A nanobody against a DUF952 domain-containing protein

The target, a DUF952 domain-containing protein or one domain of it, has the sequence: MALIFHLTYKDAWEAAKPTGEYAAPSLVEEGFIHCSKDIPQLLKVSARLYPGDANLLVLDVDLDKLNSPIKEEPSRSGEIYPHIYGMLNADAVVRERVLKVDADGQHFLEV

The starting nanobody, 112 residues long, is: EVQLVESGGGLVQAGGSLRLSCVASGITLDGRLTAWYRQPPGNERDWVATIIKSLTGYADSVKGRFTVSRDNAKNTLYLQMNSLEPEDTATYYCWDILNDIWGQGTLVTVSS

Predicted starting complex, target first:
Amino acid sequence: MALIFHLTYKDAWEAAKPTGEYAAPSLVEEGFIHCSKDIPQLLKVSARLYPGDANLLVLDVDLDKLNSPIKEEPSRSGEIYPHIYGMLNADAVVRERVLKVDADGQHFLEV
Amino acid sequence: EVQLVESGGGLVQAGGSLRLSCVASGITLDGRLTAWYRQPPGNERDWVATIIKSLTGYADSVKGRFTVSRDNAKNTLYLQMNSLEPEDTATYYCWDILNDIWGQGTLVTVSS
Repeated sequence: MALIFHLTYKDAWEAAKPTGEYAAPSLVEEGFIHCSKDIPQLLKVSARLYPGDANLLVLDVDLDKLNSPIKEEPSRSGEIYPHIYGMLNADAVVRERVLKVDADGQHFLEV
Repeated sequence: EVQLVESGGGLVQAGGSLRLSCVASGITLDGRLTAWYRQPPGNERDWVATIIKSLTGYADSVKGRFTVSRDNAKNTLYLQMNSLEPEDTATYYCWDILNDIWGQGTLVTVSS
């Protein structure tokens, strides 16, 4: 089972989940949904783009269940990130975890 | 072979309307992530609108004036452009995002 990870707002996922499909704003604005290859990569994104934000959720996406194609593409930094070129079907999400904020304002995931 | 062919461009006066078409062959547009871009004379291509299934998105400069749609029976993507302004003058392209395929473009000129 190969996994990739998507960082989203709790309310965005809650609104999308009963419809069976999720679309981040980037899908229409950039042409794909941003994902991370692993948790360390995801935590870099959360720290850079959402410092201290307590309203975030990490979605574990099972590549075997995903209906949309992915491409692995470089970011501005040159690091390779997986991108979903279509809707994220909700049944490909196999786990949802709250991204916690510690006393220093840093993001972490519960064990 | 995937091909996208735009049509419907032309000369129109400010305040007017125009509908662009993008006919696809070699792919089925139903459910496909496709977009309209435009290239003003001497400038880079700018995003105009995107459609996937029933989800649409628009650049701020065209919101409320332009509407993207798809006719699955004709395998055709449309861009309805209302309340045109001279700043909308550009070559308009449709784009199959997944395959990175562009049409040849159709010129829209909006005169004052």

Positions are counted straight along each chain, without antibody numbering. All structures here are computed, and each reported effect rests on a model's assessment of the predicted interface, with nothing measured.

The site on the target combines a helical stretch, L27 to E30, with K71 on a strand and the loop residues E21, A23, G31, N67, P69 and Y85 to M87. It offers hydrophobic surface alongside both acidic and basic side chains.

In the starting binder, L33 of CDR1 rests against target L27 and G31, and framework W47 against target E29. In CDR2, T50 hydrogen-bonds to the backbone of target V28, I52 and L55 cover the hydrophobic patch around target L27, V28 and M87, and K53 forms a salt bridge with target E21. In CDR3, I97 and L98 both meet target Y85, and L98 makes a backbone hydrogen bond to target K71.

Round 1. T34N/K53R is expected to hurt badly. T34, in CDR1, has no stable contact with the target, while K53 pairs with target E21. The variant cannot be placed reliably, so its contacts are unknown. Arginine keeps the charge that suits E21, which casts suspicion on T34N, perhaps through an effect on the nanobody's own structure, but the pair does not separate the two. The start remains the running best.

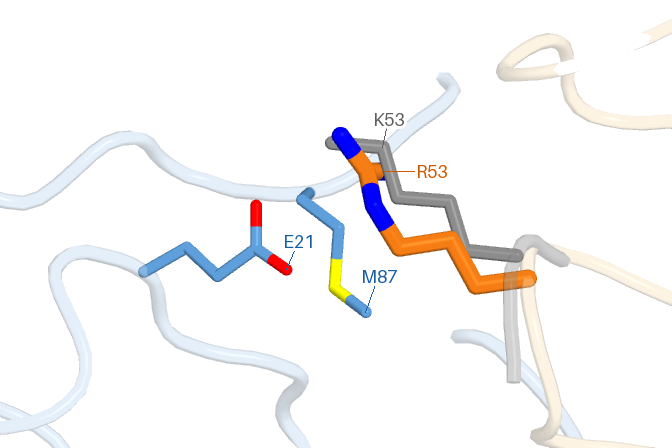
K53R beside target E21 and M87, with the old side chain in gray, the new one in orange and target residues in blue. Dashes in these pictures mark polar contacts in a single prediction; the text counts only contacts that most of the models share.

Round 2. With L33S/I52V, the change is expected to hurt a great deal. L33 lies against target L27 and G31, and I52 against target L27, G86 and M87. Both replacements are smaller, and serine is polar as well. No dependable binding mode emerges, possibly because too much hydrophobic cover is taken from target L27 at once. Neither change is kept.

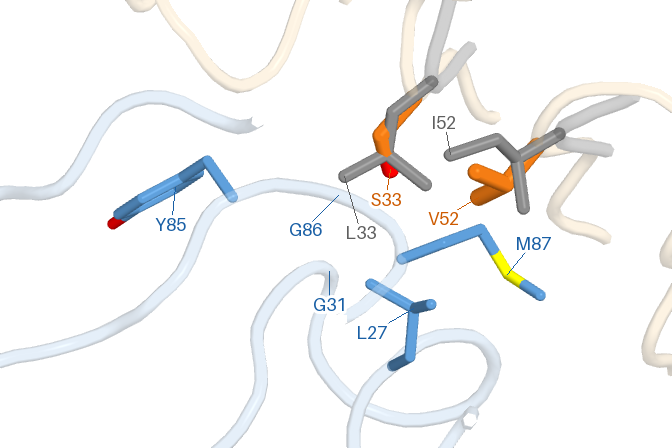
L33S and I52V near target L27, G31, Y85, G86 and M87.

Round 3. T34N/Y58F is expected to hurt, and the start stays in place. Neither T34 nor Y58, in CDR2, holds a steady contact in the starting complex, and the variant's placement is uncertain, so contacts do not explain the loss. T34N is common to this round and round 1, which adds to the suspicion without proving it. Removing the hydroxyl of Y58 may also matter.

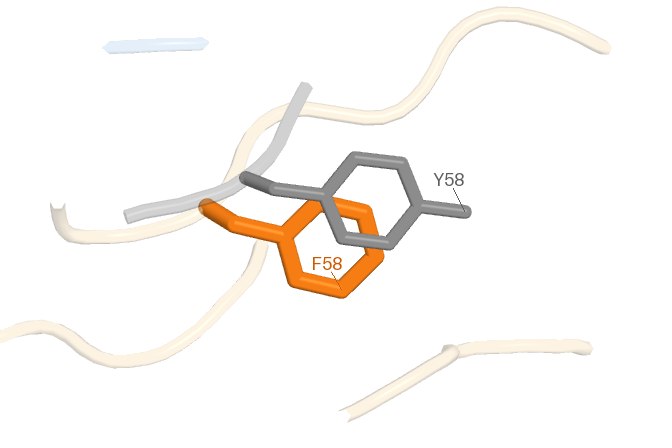
Y58F, with no target residue close enough to be drawn.

Round 4. I52V/L98W is expected to help, and it becomes the running best. V52 only grazes target L27, where isoleucine also reached G86 and M87. L98 gives up target Y85 and its hydrogen bond to target K71, and the broad ring of W98 lies along target N67, S68 and P69 instead.

The rest of the interface adjusts. Binder W47 gains target E30 and G31, and binder Y58 forms a backbone-to-backbone hydrogen bond with target V28, while the bond from T50 to that residue is lost. L33 leaves target L27 and G31 and now sits against Y85 and G86. The gain may come from this reseating as a whole, and cannot be assigned to either change.

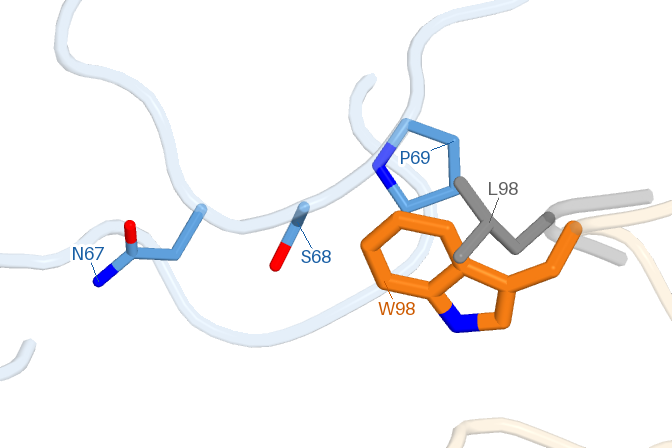
L98W beside target N67, S68 and P69, with the old binder laid onto the new pose.

Round 5. L33I/T56W is expected to hurt severely. L33 fits against target Y85 and G86, while T56 in CDR2 just brushes target V28. Isoleucine branches closer to the backbone than leucine, and tryptophan is far bulkier than threonine. Either could spoil a close fit, but the model finds no convincing arrangement to inspect. The round 4 design stands.

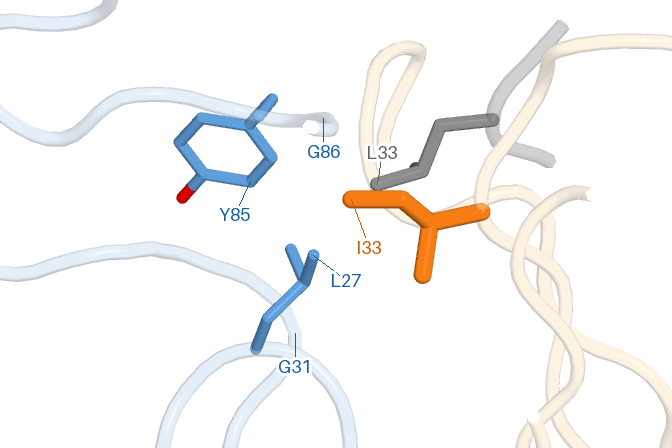
L33I among target L27, G31, Y85 and G86.

Round 6. L55V/D100E is also expected to hurt heavily and is dropped. L55 spans target L27, V28 and M87, and D100 in CDR3 sits at the edge of contact with target K71. The variant has no well-defined position on the target. Valine may be too short to cover the hydrophobic patch, and glutamate, though still acidic, holds its charge farther out.

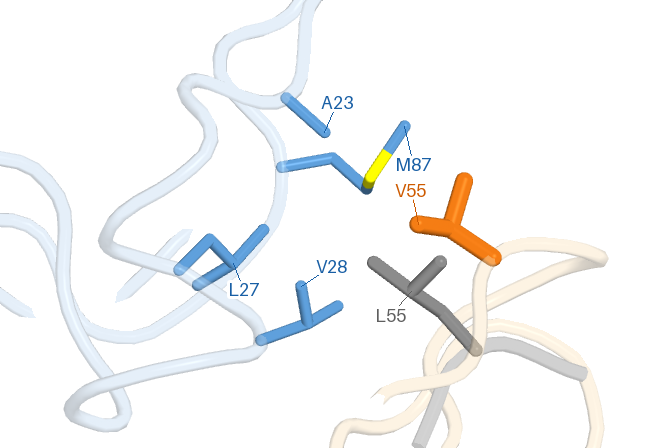
L55V near target A23, L27, V28 and M87.

Round 7. K53R/I97A is expected to help, and both changes join the running best. R53 keeps the salt bridge to target E21, and its guanidinium group offers more ways to hydrogen-bond with a carboxylate. I97 lay against target P69, K71 and Y85, whereas A97 only skims P69 and Y85. In this design binder D100 forms a salt bridge with target K71, so the smaller residue may leave room for that pairing, although neither change is isolated. Arginine is evidently tolerated at 53, which again points toward T34N in round 1.

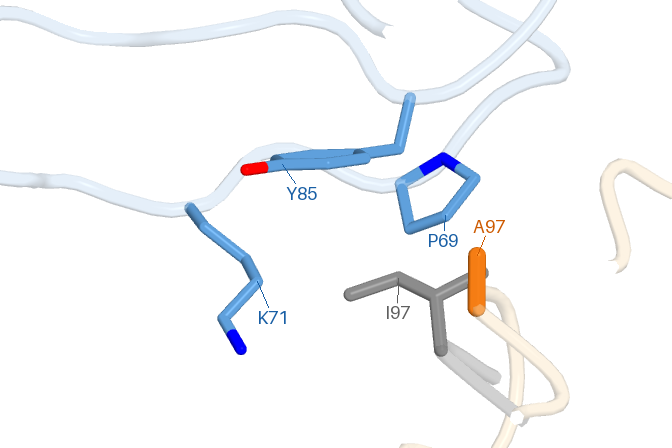
I97A next to target P69, K71 and Y85.

Round 8. For R53K/G57A, the change is expected to hurt. K53 still pairs with target E21, and A57 presses against target V28, which glycine hardly reached. However, binder Y58 loses its backbone hydrogen bond to V28, and V52 loses target L27. The added methyl may push CDR2 off the helix, though the return to lysine could contribute. A new local contact need not improve the whole interface, and the round 7 design is retained.

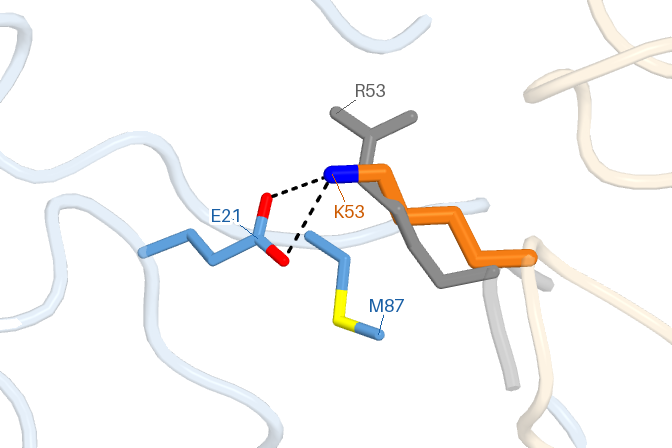
R53K beside target E21 and M87.

Round 9. T50I/D100Y is expected to hurt sharply, leaving the running best unchanged. T50 now makes only a glancing contact with target G31, while D100 pairs with target K71. The variant's docking is unresolved. Tyrosine cannot supply the negative charge for that salt bridge, a plausible cause, but a larger, nonpolar residue at 50 may also fit poorly.

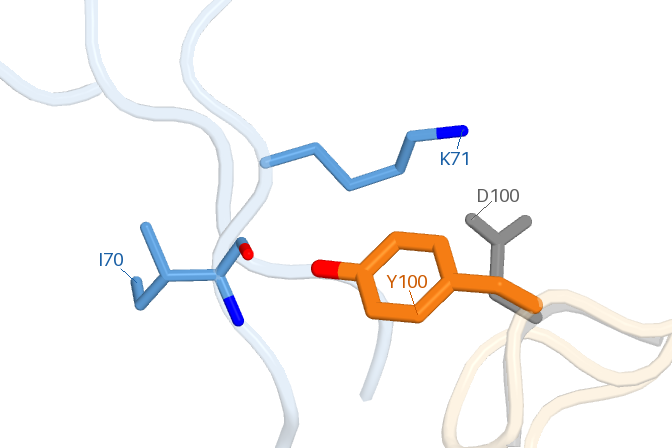
D100Y near target I70 and K71, with the variant laid onto the earlier design's pose.

Round 10. G57D/W95V is expected to hurt by a wide margin and is not carried forward. G57 lies just off target V28, and W95 in CDR3 leans on target K71 and Y85. No trustworthy complex is predicted. Valine cannot match the surface that tryptophan offers to a tyrosine ring and a lysine chain. Aspartate puts bulk and charge beside a hydrophobic residue and near acidic target E29 and E30, so both changes are plausible liabilities.

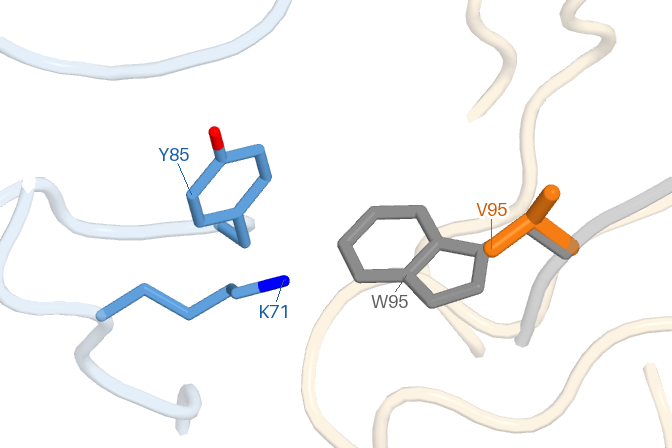
W95V near target K71 and Y85, with the variant laid onto the earlier design's pose.

Round 11. R53Y/W98Y is expected to hurt greatly, and it too is set aside. R53 supplies the positive partner for target E21, and W98 covers target N67 to P69. The model cannot settle on a placement for the variant. Position 98 stays aromatic while 53 loses its charge, making the missing salt bridge the likelier explanation.

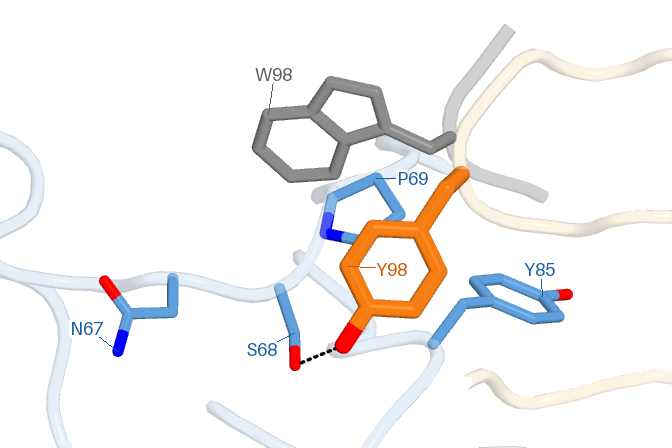
W98Y near target N67, S68, P69 and Y85.

Round 12. With R53P/W98L, the change is expected to hurt substantially. P53 has no lasting target contact, so the link from this position to E21 is gone, and proline also constrains the CDR2 backbone. The binder shifts toward its starting arrangement. L98 returns to target P69 and Y85 and its backbone bond with K71, and L33 moves from target Y85 and G86 back to L27 and G31. W47 trades target E30 for a hydrogen bond to the V28 backbone. These contacts apparently do not make up for the losses, and the round 7 design holds.

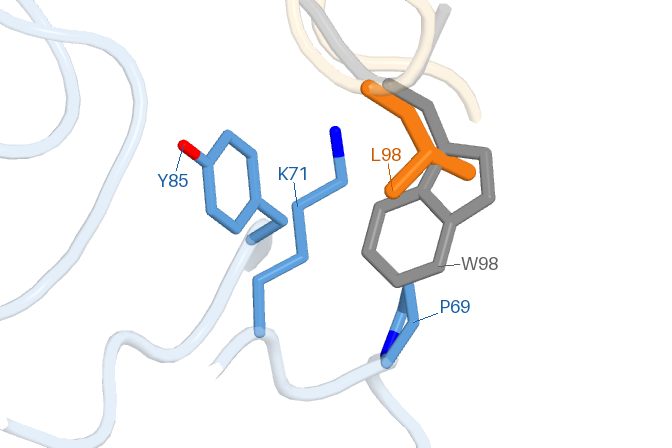
W98L beside target P69, K71 and Y85, with the old binder laid onto the new pose.

Round 13. V52F/W98L is expected to hurt badly and is discarded. V52 nestles against target L27 and M87, and W98 against the target loop at N67 to P69. The variant's position is too uncertain to read. A phenyl ring may overfill a space that has accepted valine and isoleucine, though the loss of tryptophan cannot be excluded on this result.

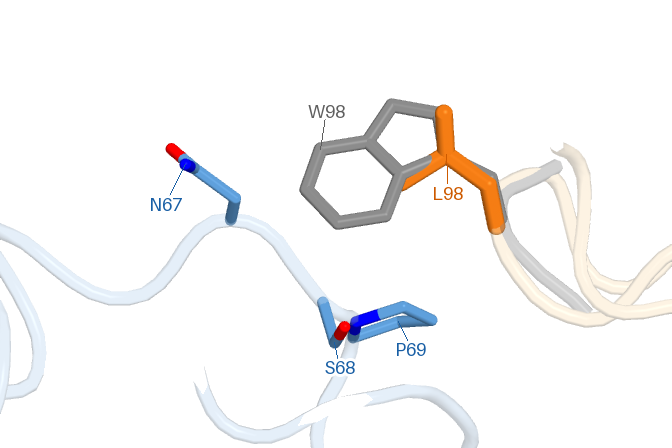
W98L near target N67, S68 and P69, with the variant laid onto the earlier design's pose.

Round 14. R32S/W98L is expected to help, and it takes over as the running best. Position 32, in CDR1, has no consistent target contact as either arginine or serine. L98 only lightly meets target N67 and P69, less than tryptophan did, so the contacts do not explain the gain. The result does show that tryptophan is dispensable here, which suggests that R53P and V52F were the main problems in rounds 12 and 13.

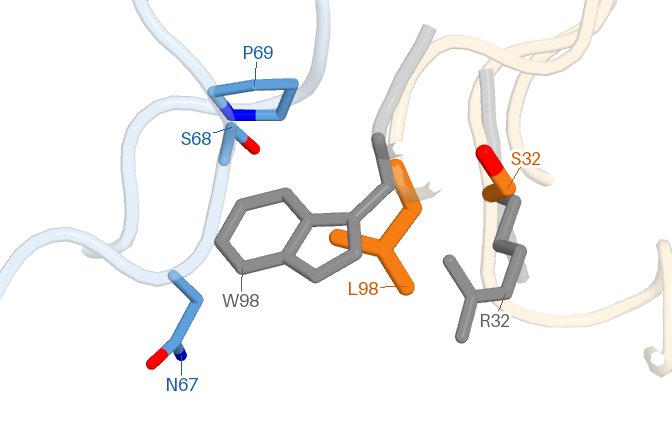
R32S and W98L, with target N67, S68 and P69 drawn.

Round 15. L33R/A97I is expected to hurt considerably, so the round 14 design stays. L33 lies against target Y85 and G86, and A97 is barely within reach of target P69 and Y85. The variant yields no credible docked structure. Arginine brings a long, charged chain to a spot that suits leucine. Isoleucine was accommodated at 97 earlier, so L33R is the stronger suspect, although the added bulk could now crowd CDR3.

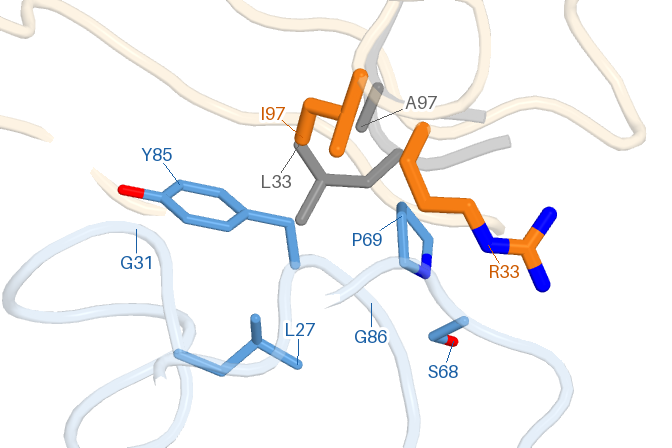
L33R and A97I near target L27, G31, S68, P69, Y85 and G86, with the variant laid onto the earlier design's pose.

Round 16. L55F/D100L is expected to hurt severely and is not kept. L55 rests on target M87, and D100 pairs with target K71. Again the binder cannot be positioned with confidence. Leucine at 100 removes the charge, as tyrosine did in round 9, and phenylalanine at 55 may be too large or rigid for the patch.

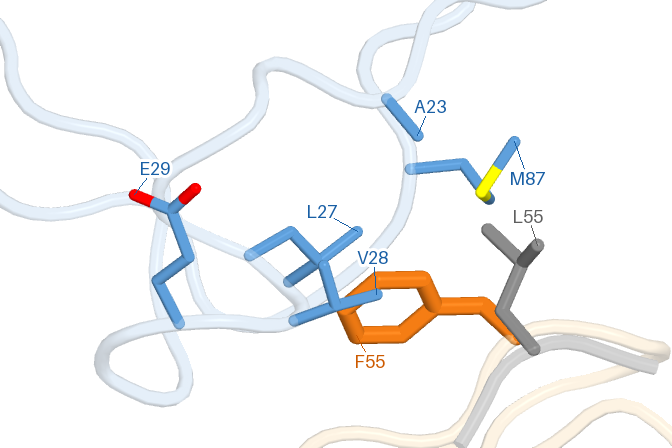
L55F near target A23, L27, V28, E29 and M87, with the variant laid onto the earlier design's pose.

The best design overall comes from round 14 and differs from the start by R32S/I52V/K53R/I97A, with position 98 back at leucine. Its interface is confidently modelled and is predicted to be far better than the starting one. Its sequence is: EVQLVESGGGLVQAGGSLRLSCVASGITLDGSLTAWYRQPPGNERDWVATIVRSLTGYADSVKGRFTVSRDNAKNTLYLQMNSLEPEDTATYYCWDALNDIWGQGTLVTVSS

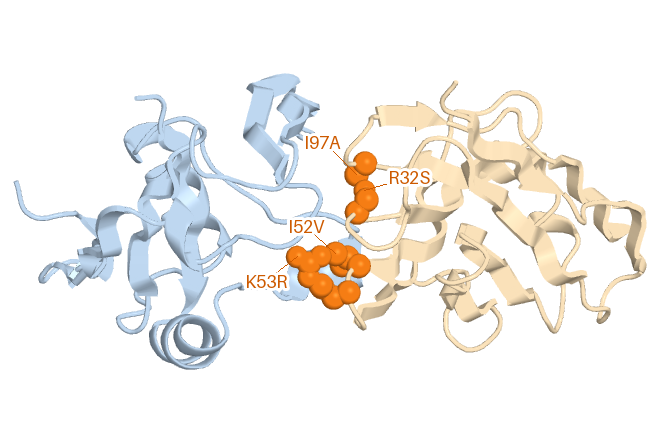
The final complex, with the target in pale blue, the binder in pale orange and the side chains that differ from the start as orange spheres.

The predictions favor a binder with a hydrophobic centre and a complementary charge on each side. At binder 53 they favor a basic residue for target E21, with arginine also reaching target M87. At binder 100 they favor aspartate for target K71. Between these, moderate aliphatic side chains suit the surface: L33 against target Y85 and G86, V52 against target L27 and M87, and L55 against M87. Binder W95 supplies a broad aromatic face for target K71 and Y85, and binder W47 covers target E29 to G31. The backbone of binder Y58 bonds to that of target V28, an arrangement that glycine at 57 may protect. Alanine at 97 and serine at 32 accompany gains, and 98 can be leucine or tryptophan depending on its context.

The predictions disfavor removing the charge at binder 53 or 100, placing polar or charged residues at 33, putting aromatic rings at 52 or 55, shrinking W95, adding a side chain at 57 and using asparagine at 34. Even the conservative L33I, L55V and D100E appear only in variants expected to hurt. Because every change comes paired with another, these preferences are inferences, and they are firmest where several rounds agree.